# Shaping a minibinder against a DUF1330 domain-containing protein

A tyrosine on a loop marks this site on the target, a DUF1330 domain-containing protein from Gammaproteobacteria. It offers both a ring to lean against and a hydroxyl for hydrogen bonding. Nearby lie a strand and a helical stretch rich in polar and charged side chains.

Target sequence: MEQKTPAYFIFNVTIHDYEAIKPYQEKVSSTYKPYGGKALVLTNNFETIEGNPLQGHLVILQFEDIQQAHAWHGSKAYQEILPYREKASTTNAWLVEGIFTK

Starting design, a helical minibinder of 77 residues: SILYNRKELEPLKYELAGRYIKEKYKNDKKVSKKQKKQHMLEVAVAMEWIINLRLDDSPTGKLTMDELLEIHRHVTQ

That tyrosine is target Y18, and the binder meets it with helix 2. Each mutant makes a replacement in the working design, the best binder so far. All structures and effects on binding here are computed, not measured, and reflect a prediction model's judgment of the interface.

## 1. E42W

Binding with E42W is predicted to worsen. Binder E42, on helix 2, rests against target Y18 and hydrogen-bonds to Y18 and H57. With tryptophan, the binder cannot be placed reliably, so its new contacts are unknown. A bulky ring probably substitutes poorly for the carboxylate, and E42 stays.

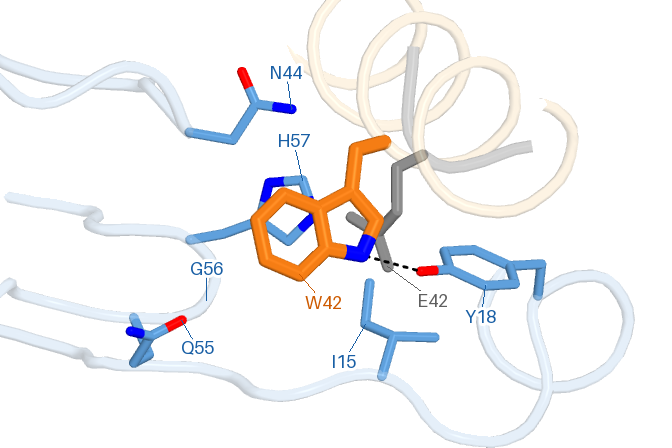
E42W, with the old side chain in gray, the new in orange, and target residues including Y18, N44 and H57 in blue. These views use one predicted model apiece and draw its polar contacts as dashes; the discussion ignores those that don't recur across predictions.

## 2. V75S

The predicted affinity conferred by V75S roughly equals that of the working design. Valine and serine alike only graze target N44 and N45 from helix 3, which may explain why polarity matters little here. V75 is retained.

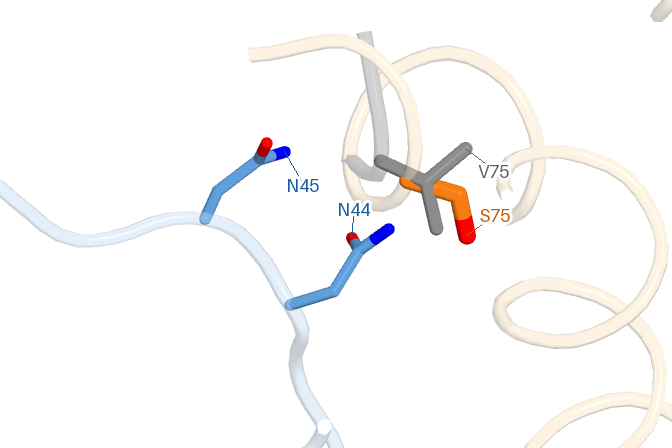
V75S beside target N44 and N45.

## 3. H74Y

Carrying H74Y, the binder is expected to bind better than the working design. The helix 3 histidine only skims target L42, T43 and N45, whereas tyrosine settles against T43. Binder E42 also gains a hydrogen bond to target N44, so the benefit may be partly indirect. H74Y is carried forward.

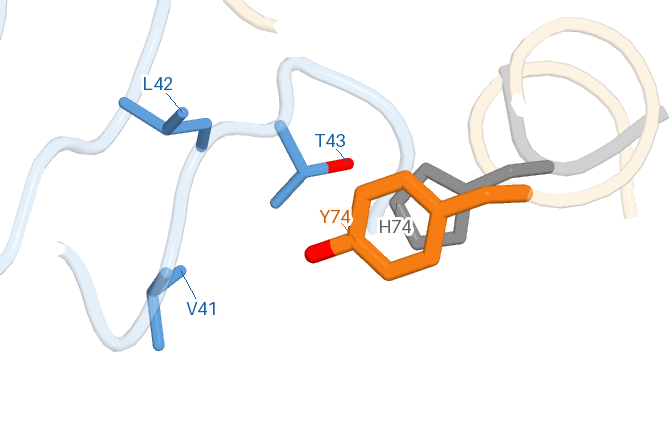
H74Y with target V41, L42 and T43.

## 4. E42R

Our model suggests that E42R hinders recognition of the target. Glutamate hydrogen-bonds to target Y18, N44 and H57, while arginine hardly engages them. Binder Q38 also loses its hold on target Y18, and binder Y74 leaves target T43. Taken with E42W, this suggests a need for a compact hydrogen-bond acceptor, and E42 remains.

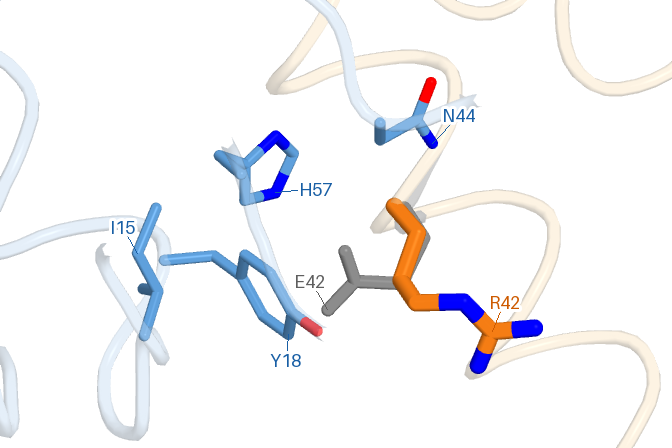
E42R among target I15, Y18, N44 and H57.

## 5. E48N

Modelled binding with E48N improves greatly. On helix 2, glutamate lies against target Q25 with its negative charge near that of target E26. Asparagine keeps the Q25 contact and adds a hydrogen bond to it. The neutral amide probably relieves repulsion while supplying a suitable polar partner. E48N joins the working design.

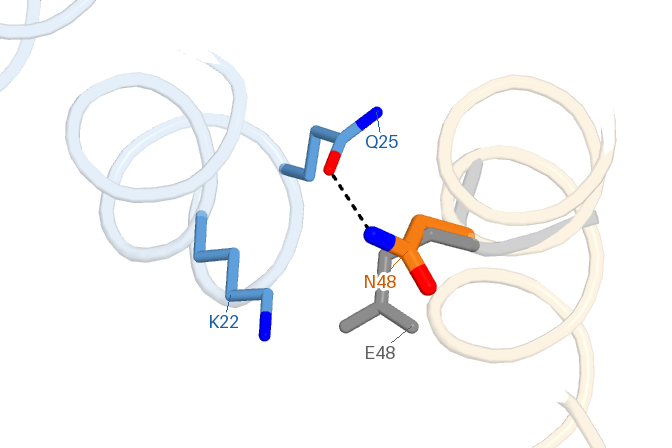
E48N near target K22 and Q25.

## 6. N48Y

The computed affinity with N48Y about matches that of the working design. Tyrosine gives up the hydrogen bond to target Q25 for one to E26, and spreads across K22, Q25 and E26. Elsewhere some packing is gained, but binder W49 loses its hydrogen bond to target H57. These changes may cancel, and N48 stays.

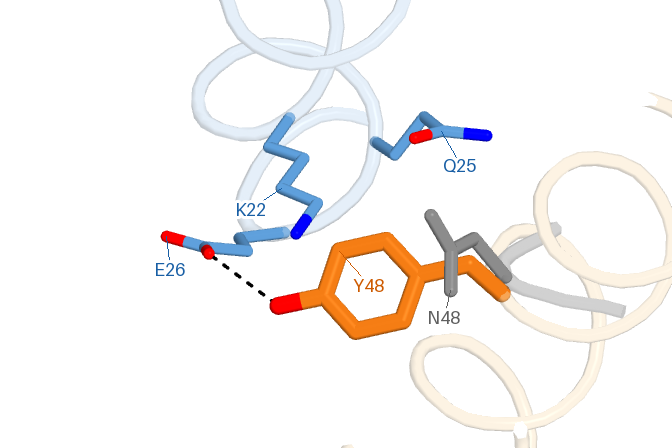
N48Y alongside target K22, Q25 and E26.

## 7. Q38K

With Q38K, the binder is predicted to bind much like the working design. The helix 2 glutamine leans on target Y18 and hydrogen-bonds to it, while lysine merely brushes it. That contact therefore seems dispensable, although Q38 is kept.

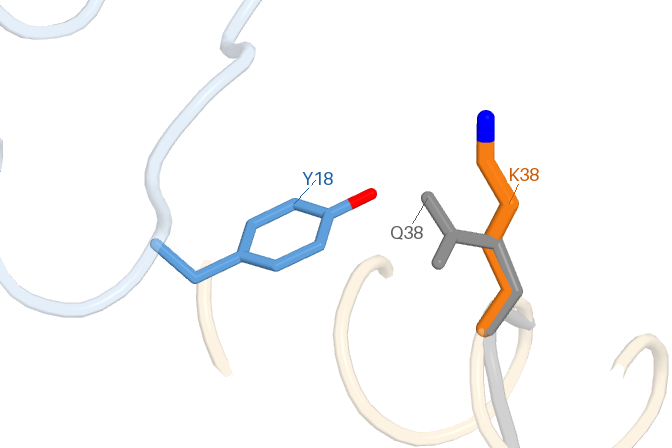
Q38K next to target Y18.

## 8. R6I

The model indicates that R6I severely hinders recognition. Binder R6 reaches from helix 1 to lie against target E26, and the mutant yields no trustworthy arrangement of the complex. A long, positive side chain plausibly suits this acidic neighbor better than a branched hydrophobic one, but there are no new contacts to check this against. R6 stays.

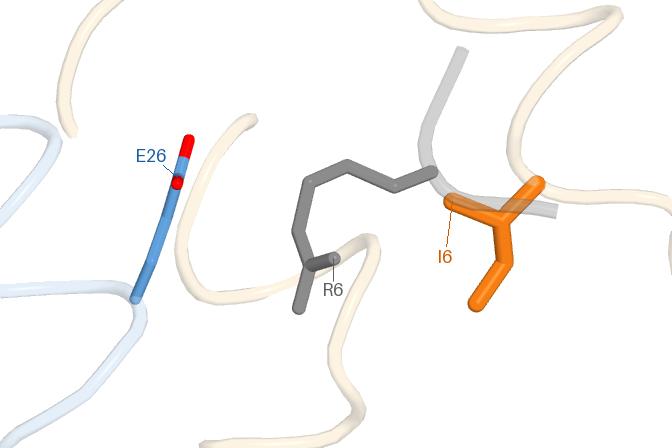
R6I near target E26, with the mutant laid onto the earlier design's pose.

## 9. Y74Q

Predicted binding with Y74Q holds. Glutamine loses the ring's contact with target T43 and finds no lasting substitute. Packing on T43 thus seems an incomplete explanation for the earlier gain from H74Y. The working design keeps Y74.

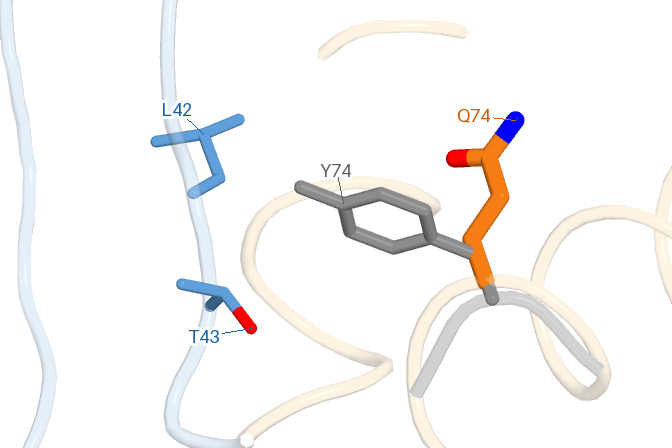
Y74Q beside target L42 and T43.

## 10. N48H

The expected affinity conferred by N48H trails that of the working design. Histidine lies against target K22 and Q25 and hydrogen-bonds to E26 instead of Q25. Despite gains elsewhere, binder W49 loses its bond to target H57, and binder N52 parts from target Q25. Tyrosine makes a similar trade without penalty, so the contacts do not clearly explain this decline. N48 is retained.

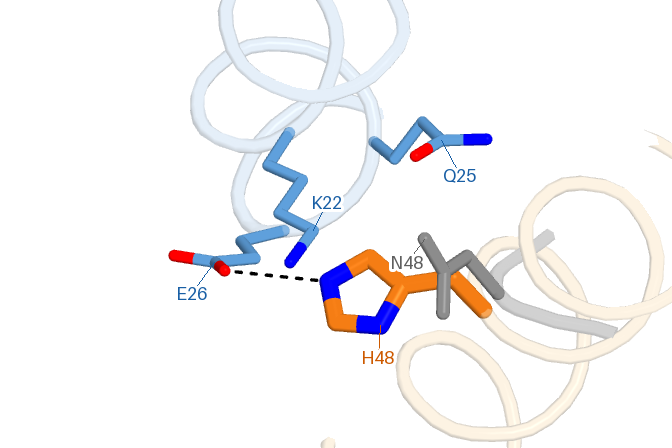
N48H with target K22, Q25 and E26.

## 11. V75F

Carrying V75F, the binder is modelled to bind about as well as the working design. By now, binder V75 makes a backbone hydrogen bond with target N45. Phenylalanine lacks it and only skirts target L42 through N45. As with serine, the side chain appears to matter little, and V75 stays.

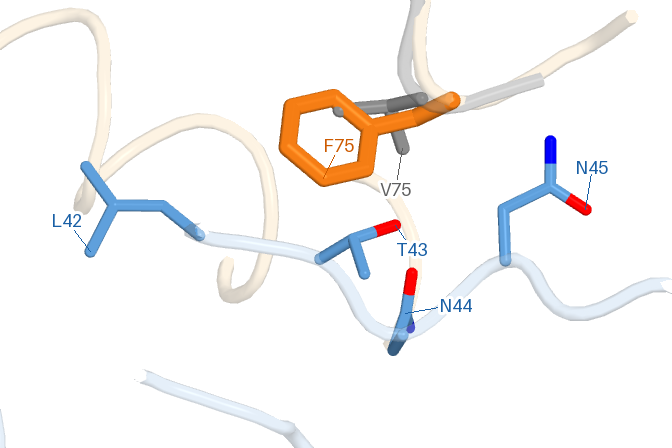
V75F along target L42, T43, N44 and N45.

## 12. A46H

Our model suggests that A46H strongly impairs recognition. Alanine, on helix 2, sits just within reach of target N44 and H57. Histidine presses against target T43 and N44 and hydrogen-bonds to N44 and the L42 backbone, while binder Y74 loses target T43. Added contacts need not help: the bulk may disturb the surrounding fit. A46 remains.

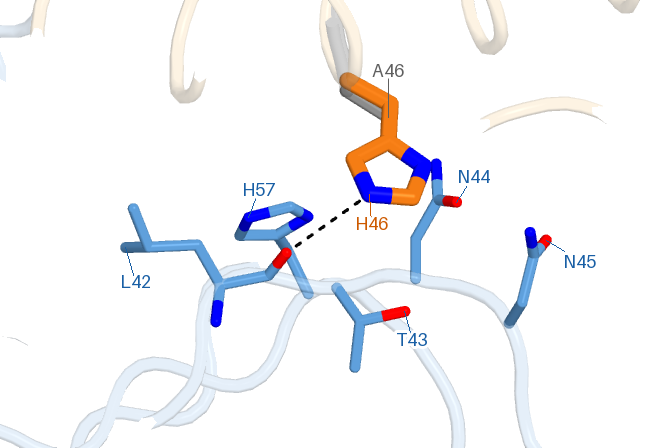
A46H among target L42, T43, N44 and H57.

## 13. L53R

Binding with L53R worsens in the prediction. Both side chains rest on target L42 from helix 2, and the mutant even gains contacts elsewhere, so the contacts leave the decline unexplained. One possibility is the cost of placing a charge against a hydrophobic side chain. L53 is kept.

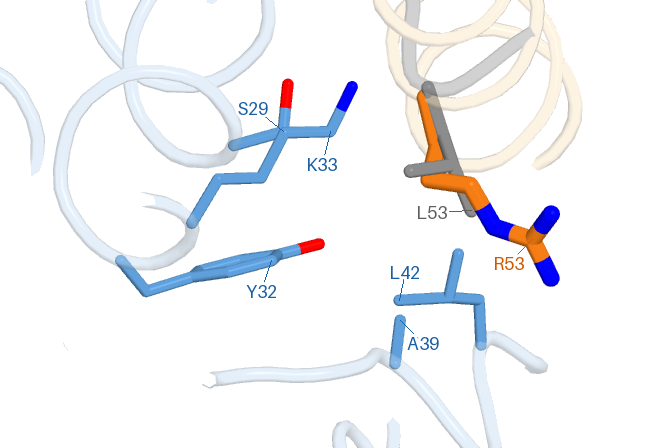
L53R near target Y32, K33, A39 and L42.

## 14. V45A

The predicted affinity conferred by V45A exceeds that of the working design. This helix 2 position loses contact with target I15 but keeps its packing on Y18 and its backbone hydrogen bond with Q25. Binder A46 now meets target N44, binder W49 meets target I21, and binder Y14 hydrogen-bonds to target K22. A smaller side chain may let the binder seat more closely. V45A is carried forward.

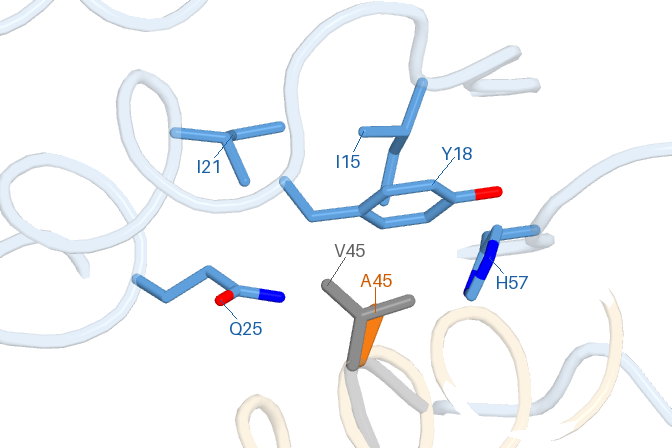
V45A among target I15, Y18, I21 and Q25.

## 15. Y74N

With Y74N, the binder is expected to bind like the working design. Asparagine leaves target T43 and only grazes L42. Hydrogen bonds from binder E42 to target N44 and from binder V75 to target N45 disappear, while binder W49 gains contact with target V59. The lost interactions seem nonessential or offset, and Y74 stays.

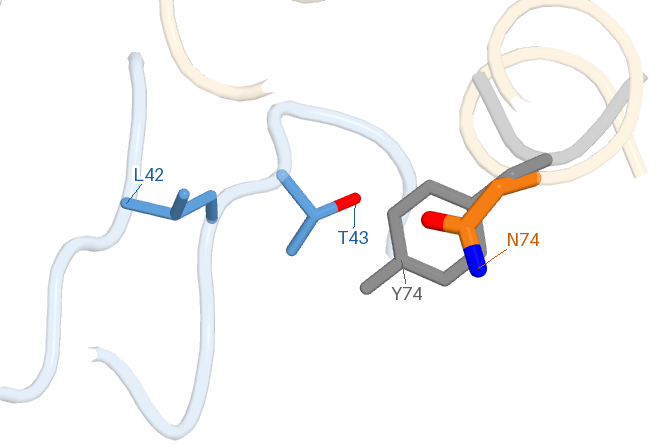
Y74N next to target L42 and T43.

## 16. A46Y

The model predicts that A46Y greatly hinders recognition. Alanine fits against target N44, while tyrosine covers T43 and N44 and hydrogen-bonds to T43. However, binder E42 loses its bonds to target Y18 and N44, and binder Q38 no longer rests on Y18. As with histidine, a large residue appears to gain contacts at its neighbors' expense. A46 is retained.

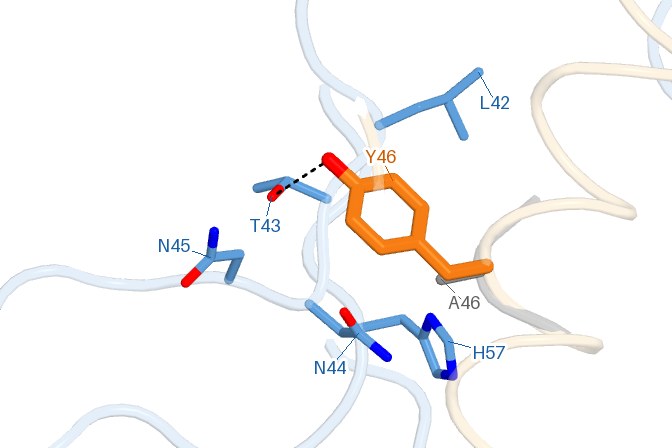
A46Y with target L42, T43, N44 and H57.

## What this target wants from a binder

The best design overall is V45A+E48N+H74Y, predicted to bind far better than the start, with a confidently modelled interface.

Final sequence: SILYNRKELEPLKYELAGRYIKEKYKNDKKVSKKQKKQHMLEVAAAMNWIINLRLDDSPTGKLTMDELLEIHRYVTQ

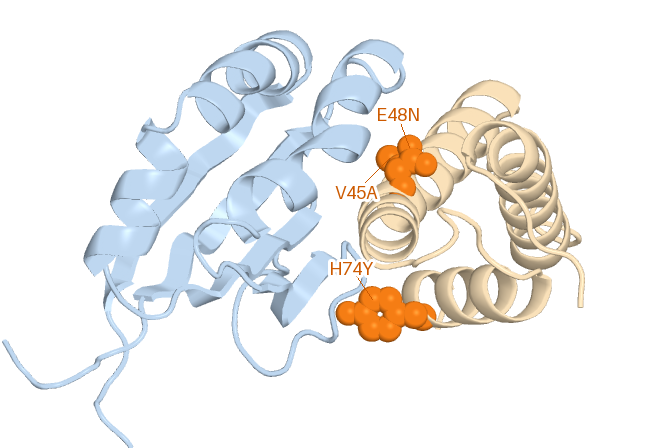
The final complex, with the target pale blue, the binder pale orange and the side chains of V45A+E48N+H74Y as orange spheres.

Binder helix 2 carries most of the interface. E42 hydrogen-bonds to target Y18, N44 and H57, and binder N48 to target Q25. Binder W49 lies against target I21, Y24, Q25 and L42, while binder D56 and D57 form salt bridges with target K33. From helix 1, E10 and Y14 engage target K22. The roles of W49, D56, D57, E10 and Y14 rest on modelled contacts alone, since no mutant tests them.

In the binder, the predictions favor glutamate at 42, small alanines at 45 and 46, leucine over arginine at 53, and arginine over isoleucine at 6. At 48, the source of the largest gain, they favor a neutral hydrogen-bonding residue, with asparagine or tyrosine ahead of histidine. Position 74 prefers tyrosine to histidine, though glutamine and asparagine serve about as well as tyrosine in later designs. Positions 38 and 75 tolerate the replacements tried.

The predictions argue against a negative charge at 48 beside target E26, large side chains at 42 and, most strongly, rings at 46 or trading R6 for isoleucine.